Editing a minibinder against archaeal RelE

The target is RelE from Archaea, the toxin of a toxin-antitoxin addiction module. The site spans its N-terminal strand, the neighbouring helices and a pair of strands near the C-terminus.

Target sequence: MYTDIYSEEITKKLAKLKKKDQKQYEKVLKKIDQILDNPQHRYKELHFIMKGVKRVHIGHFVLVFKINHINKIISFEDYDHHDNIYL

Starting minibinder, 70 residues: QRSFRIPFMISRRTLEAFVKDPEALFRALRDLGVVKLRVPERKGPLRIVRVERVDKDRYIVTVKLPEEEQ

Co-folded model of the target and the binder:
Amino acid sequence: MYTDIYSEEITKKLAKLKKKDQKQYEKVLKKIDQILDNPQHRYKELHFIMKGVKRVHIGHFVLVFKINHINKIISFEDYDHHDNIYL
Amino acid sequence: QRSFRIPFMISRRTLEAFVKDPEALFRALRDLGVVKLRVPERKGPLRIVRVERVDKDRYIVTVKLPEEEQ
Repeated sequence: MYTDIYSEEITKKLAKLKKKDQKQYEKVLKKIDQILDNPQHRYKELHFIMKGVKRVHIGHFVLVFKINHINKIISFEDYDHHDNIYL
Repeated sequence: QRSFRIPFMISRRTLEAFVKDPEALFRALRDLGVVKLRVPERKGPLRIVRVERVDKDRYIVTVKLPEEEQ
């Protein structure tokens, strides 16, 4: 029962991904749906300094999101190759 | 209709929730950090002014911020 909202950054990247690689795009959407269905799972943080910012791996790429358990909102922030995410 | 400043993507289930509960949309925008861009939560209701389907289960929604209304 969590709602989803997407940053402008990830929205642009997903639109580009859909055009370049439909299969990978669908994998990302399926992972997003899994996260929305399992909001209580203990996801790993992106970085120890960025408290509350979660990540999951999809191959060599990283999906970055935040979960607000008070308002039941998951904010998807970014999707990129792991080399670009941990800058 | 006044030009909108902030498009954002949501799923169909979130669009349906926002239609039933517009305050949930405001909370989601604040959680994403959009409201911190100088839109106070007390400036009146946010309105959905455009909905564009971009996938079978995804929509880009454009909202009107109170300070941008003519």

The binder's first strand pairs with the target's at Tyr6, and two binder helices gather around target residues Thr3 to Ile5. Each design makes one edit to the current lead, initially the starting sequence. All structures and binding outcomes here are predictions from modelled interfaces, not measurements.

Predicted binding strength for the M9K variant is far lower than for the current lead. Binder Met9, in the first strand, pairs its backbone with target Tyr6 and lays its side chain against Tyr6 and Thr11. With lysine, the complex cannot be modelled reliably. A charge is probably unwelcome where a nonpolar chain covers the strand pairing.

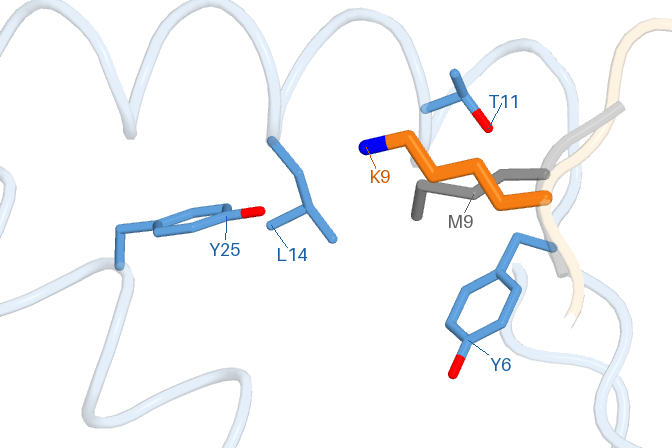
M9K near target Tyr6, Thr11, Leu14 and Tyr25, with the old side chain gray, the new one orange and target residues blue. Dashes in these pictures mark polar contacts in a single prediction; the description keeps to bonds found in a majority of the models.

Looked at R58W today. Predicted call: sharply reduces binding. Arg58, in the binder's third strand, rests on target Tyr6, hydrogen-bonds to it and forms a salt bridge with Asp33. The tryptophan design finds no dependable placement. Its rigid, neutral ring cannot replace the salt bridge and may also fit poorly.

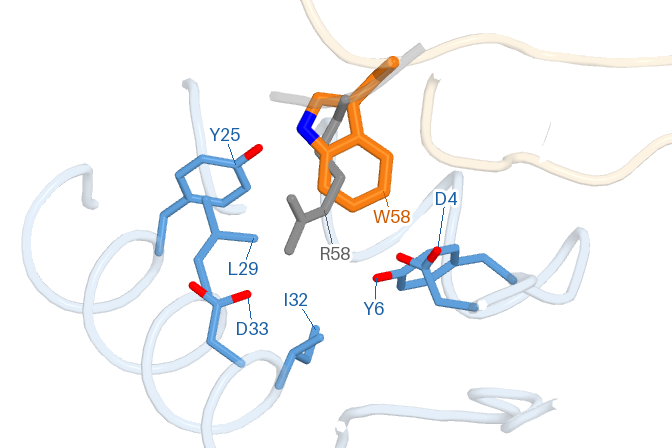
R58W with target Tyr6, Leu29, Ile32 and Asp33.

Against the target, the A28K form is predicted to perform far worse than the current lead. Ala28, in the binder's second helix, sits against target Ile5 and Ile73. Lysine leaves the binding mode uncertain, likely because a long, charged chain does not suit this close, hydrophobic spot.

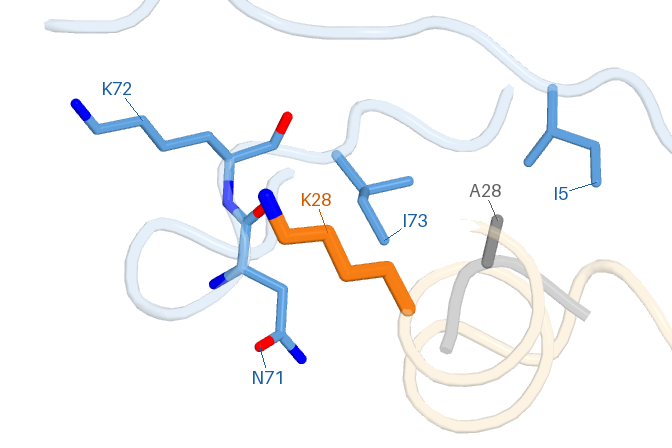
A28K laid onto the earlier design's pose, with target Ile5, Asn71, Lys72 and Ile73.

Modelled binding for the T14S variant seems stronger than for the current lead. In the binder's first helix, serine keeps threonine's contacts with target Thr3 and Asp4, including hydrogen bonds to the Asp4 backbone and side chain. Binder Phe18 now also reaches Thr3, so dropping the methyl group may let the helix settle closer. T14S is carried forward.

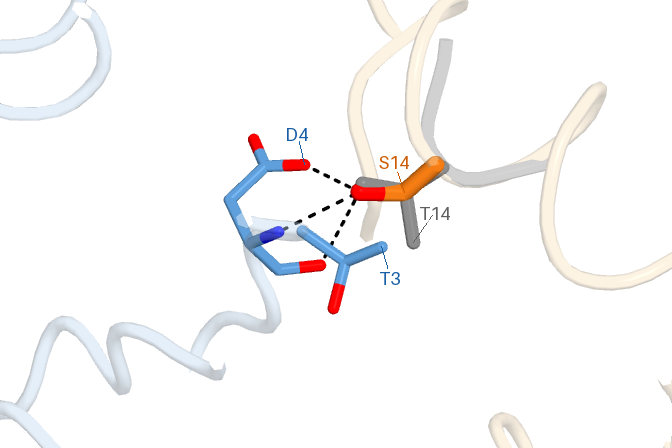
T14S with target Thr3 and Asp4.

Next is D55M. Predicted call: reduces binding. Asp55, in the binder's second strand, forms a salt bridge with target Lys18 and a hydrogen bond with Tyr25. Methionine trades these for contact with Leu14, Ala15 and Tyr25, and binder Val54 loses its backbone hydrogen bond to Lys18. A like-charge encounter between binder Asp57 and target Asp33 also disappears, but this relief apparently does not cover the polar losses.

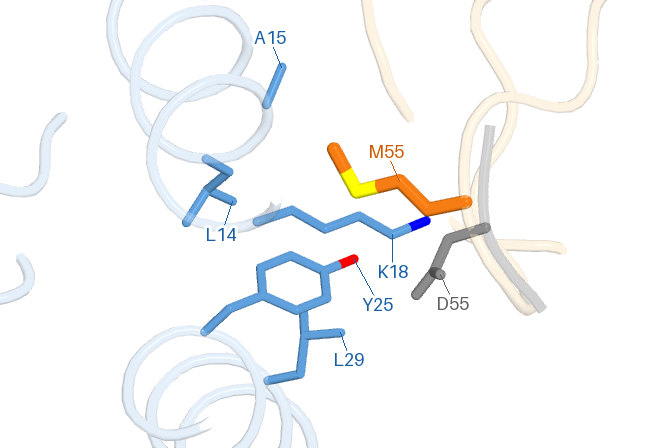
D55M with target Leu14, Ala15, Lys18 and Tyr25.

The A17R form is expected to perform worse against the target than the current lead. Ala17, in the binder's first helix, only grazes target Thr3, whereas arginine hydrogen-bonds to it. However, binder Arg13 loses contact with target Met1, and binder Ser14 with Thr3. The larger side chain may gain its bond by displacing its neighbours.

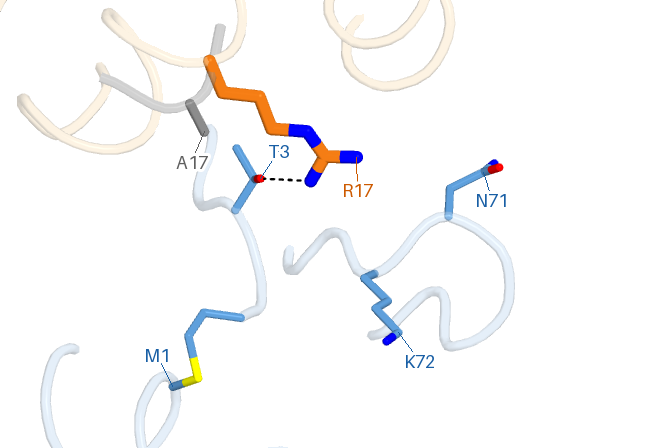
A17R with target Met1, Thr3, Asn71 and Lys72.

Computed binding strength for the D31M variant is about level with the current lead. Asp31, in the binder's second helix, touches and hydrogen-bonds to target Asn68. Methionine spreads across Lys66, Ile67, Asn68, Ile73 and Ser75, and its backbone bonds to Lys66. The wider contact seems only to offset the lost side-chain hydrogen bond, so Asp31 stays.

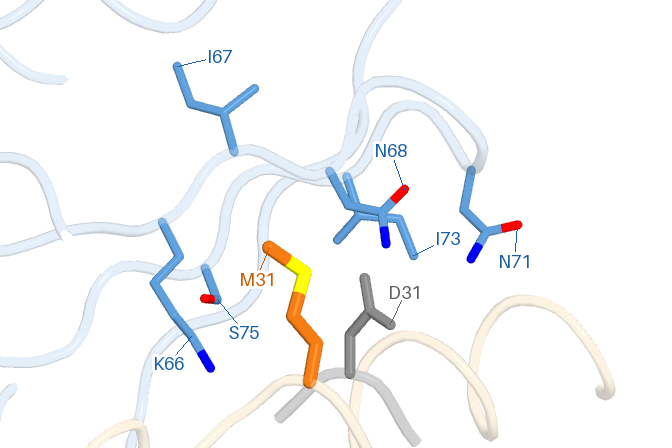
D31M with target Lys66, Ile67, Asn68, Ile73 and Ser75.

Looked at D31Q today. Predicted call: enhances binding. Where binder Asp31 engages target Asn68, glutamine hydrogen-bonds to Asn68, Ser75 and the backbones of Lys66 and Ile73, while lying against Ile73 and Ser75. Its own backbone also bonds to Lys66. Longer than aspartate, and able to both donate and accept hydrogen bonds, it appears well matched to these strands. D31Q joins T14S in the current lead.

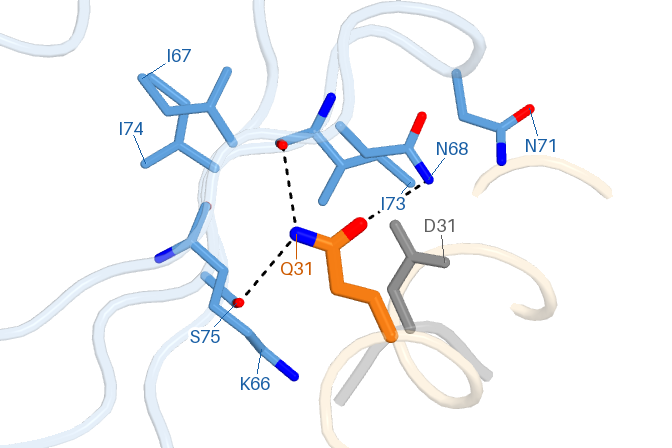
D31Q with target Lys66, Asn68, Ile73 and Ser75.

Against the target, the I10A form is predicted to outperform the current lead. Ile10, in the binder's first strand, leans on target Ile5, while alanine merely brushes Asp4 and Tyr6. Elsewhere, binder Ile60 gains contact with target Thr11, and binder Arg13 loses its salt bridge to Asp37. These contacts do not clearly explain the gain, though less bulk may let the binder seat differently. I10A is kept.

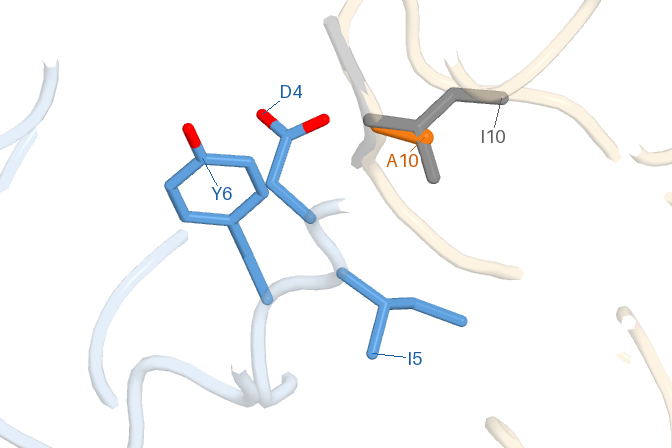
I10A with target Asp4, Ile5 and Tyr6.

Predicted binding strength for the R27L variant is roughly that of the current lead. Arg27, in the binder's second helix, lies against target Asn71, and leucine only skims Asn71 and Ile73. Neither the charge nor this contact seems to matter much. Arg27 stays.

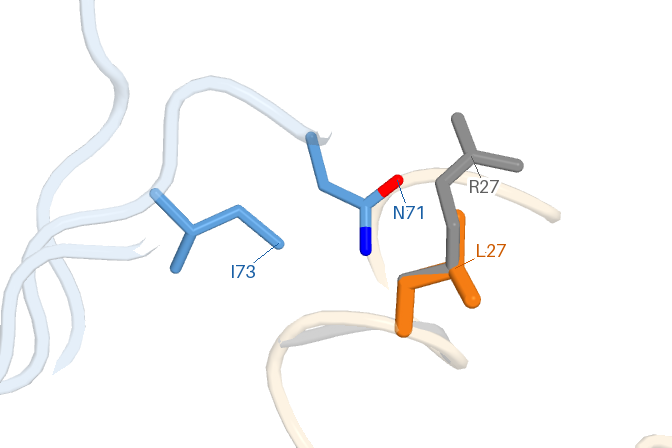
R27L with target Asn71 and Ile73.

D55M comes up again, now with Ala10 and Gln31 in the binder. Predicted call: reduces binding. In the current lead, Asp55 hydrogen-bonds to target Tyr25 but no longer forms the Lys18 salt bridge. Methionine gives up that hydrogen bond to touch Leu14 and Tyr25. The broken salt bridge therefore seems not to be the whole explanation for the earlier result.

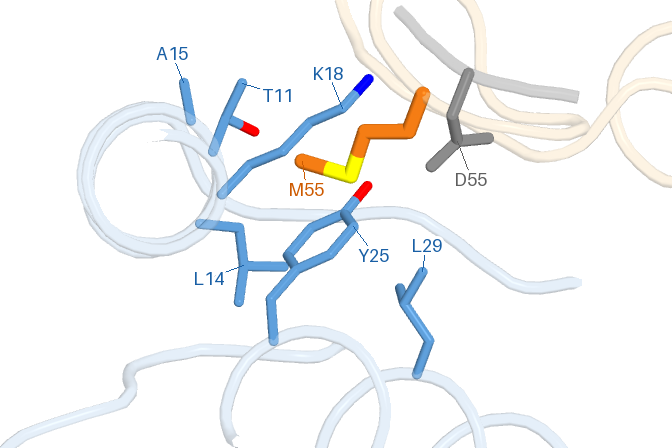
D55M with target Leu14, Lys18, Tyr25 and Leu29.

Retested in this background, the A17R form is modelled to perform on a par with the current lead. Replacing alanine's faint contact, binder Arg17 rests on target Thr3 and hydrogen-bonds to it and to the backbones of Asn71 and Lys72. Binder Ser14 again loses contact with Thr3. The added bonds may now balance the disturbance, and Ala17 stays.

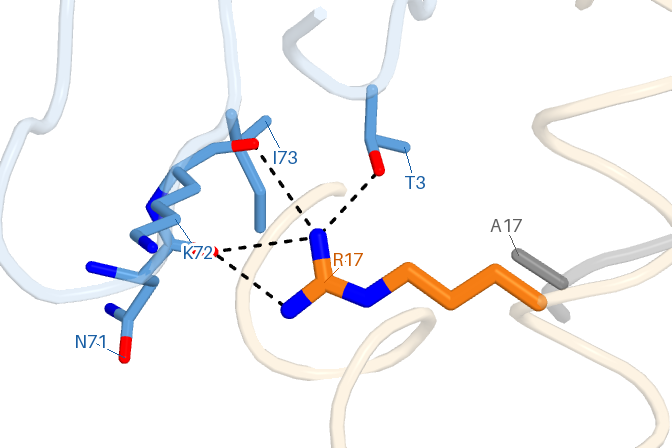
A17R with target Thr3, Asn71, Lys72 and Ile73.

Computed binding for the Q31R variant is far weaker than for the current lead. Binder Gln31 hydrogen-bonds to target Ser75 and the backbones of Lys66 and Ile73. Arginine loses all of this and scarcely reaches Asn71, while binder Ile60 parts from target Thr11. Arginine is probably too long here, and its charge may be unwelcome near Lys66.

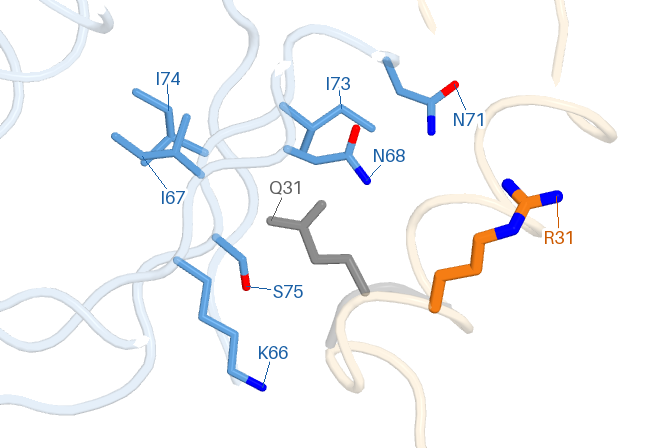
Q31R with target Lys66, Asn71, Ile73 and Ser75.

Looked at A28R today. Predicted call: greatly reduces binding. Binder Ala28 still nestles against target Ile5 and Ile73, and arginine, like lysine, yields no trustworthy complex. Both are long and positive, so size and charge cannot be separated as causes.

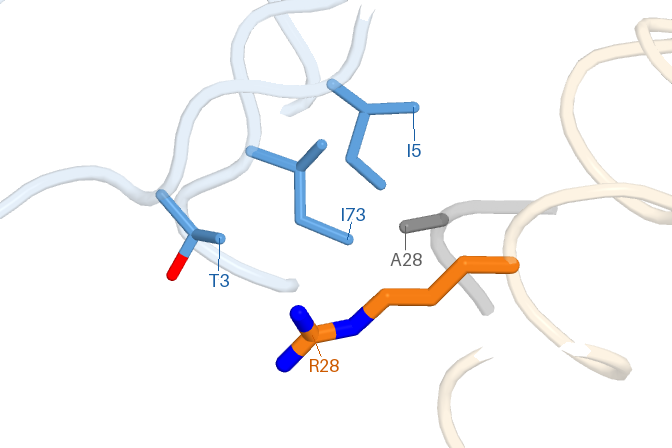
A28R with target Thr3, Ile5 and Ile73.

Against the target, the D55H form is expected to do worse than the current lead. Histidine keeps the hydrogen bond that binder Asp55 makes to target Tyr25, and adds contact with that ring and Leu29. The contacts alone do not explain the drop, but preserving this bond is evidently not enough.

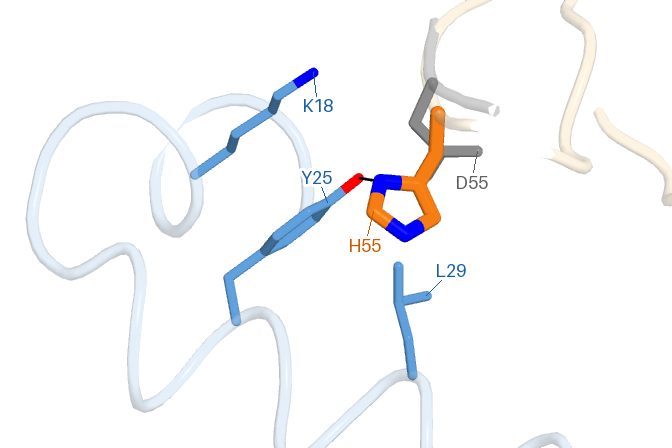
D55H with target Lys18, Tyr25 and Leu29.

Modelled binding strength for the D55W variant seems lower than for the current lead. Tryptophan also retains the hydrogen bond to target Tyr25 and covers Leu14, Lys18 and Tyr25, but binder Val54 loses its backbone bond to Lys18. Methionine, histidine and tryptophan are all larger than aspartate and lack its negative charge, which suggests that a compact acid suits the neighbourhood of Lys18.

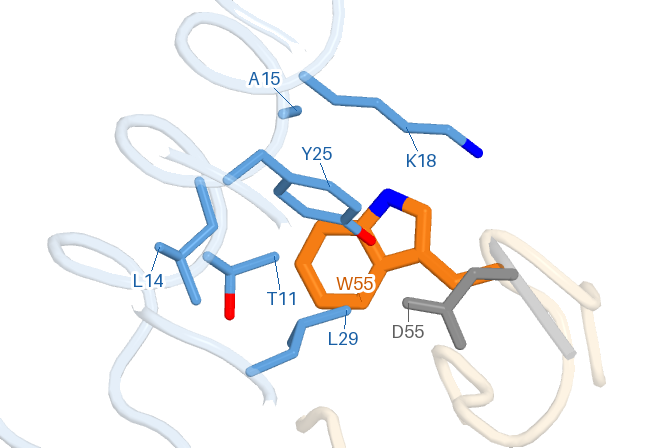
D55W with target Leu14, Lys18, Tyr25 and Leu29.

Next is R27Y. Predicted call: does little to binding. Tyrosine lies against target Asn71 much as binder Arg27 does, and binder Gln31 recovers a hydrogen bond to Asn68 that the current lead lacks. With arginine, leucine and tyrosine faring alike, this position appears tolerant. Arg27 stays.

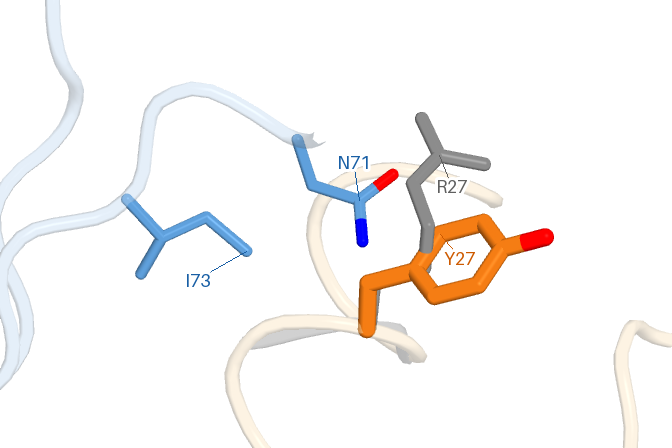
R27Y with target Asn71 and Ile73.

The L29K form is predicted to perform far worse against the target than the current lead. Leu29, in the binder's second helix, contacts target Ile5, and with lysine no convincing complex emerges. Burying a charge there probably disrupts the hydrophobic patch, and may unsettle the binder's own fold.

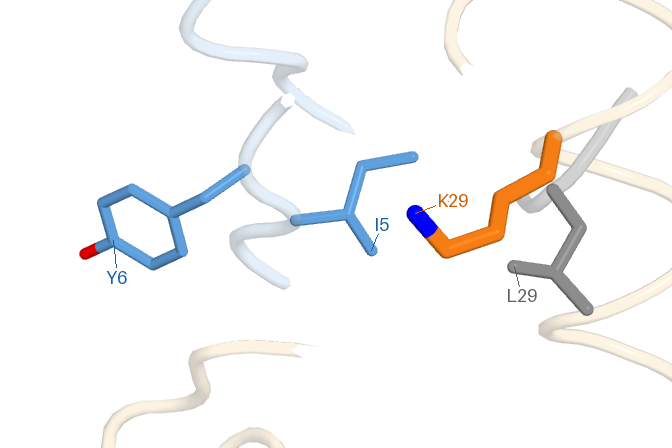
L29K with target Ile5 and Tyr6.

The best design overall carries T14S, D31Q and I10A. Its interface is modelled with confidence, and its predicted binding is far better than that of the starting design.

Final sequence: QRSFRIPFMASRRSLEAFVKDPEALFRALRQLGVVKLRVPERKGPLRIVRVERVDKDRYIVTVKLPEEEQ

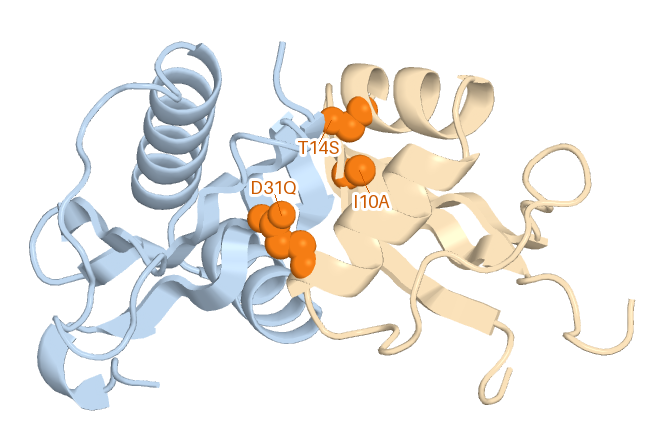
The final complex, with the target pale blue, the binder pale orange and the side chains changed by I10A, T14S and D31Q as orange spheres.

The predictions favor a binder that pairs with the target's first strand and surrounds target Ile5 with nonpolar side chains: binder Phe8, Phe18, Ala28, Leu29 and Leu32. Binder Met9 covers target Tyr6 and Thr11, while binder Arg58 links Tyr6 and Asp33. Close to that target strand, small residues do well, with alanine at binder position 10 and serine at 14, whose hydroxyl joins binder Ser11 in bonding to target Asp4.

Farther out, the models prefer glutamine at binder position 31, a neutral amide that reaches target Ser75 and the Lys66 and Ile73 backbones, and aspartate at 55, beside target Tyr25 and Lys18. Binder position 27 accepts varied side chains, and arginine at 17 brings no predicted gain. The predictions argue against long, positive side chains at binder positions 9, 28, 29 and 31, tryptophan at 58, and larger uncharged residues at 55, even when these touch more of the target.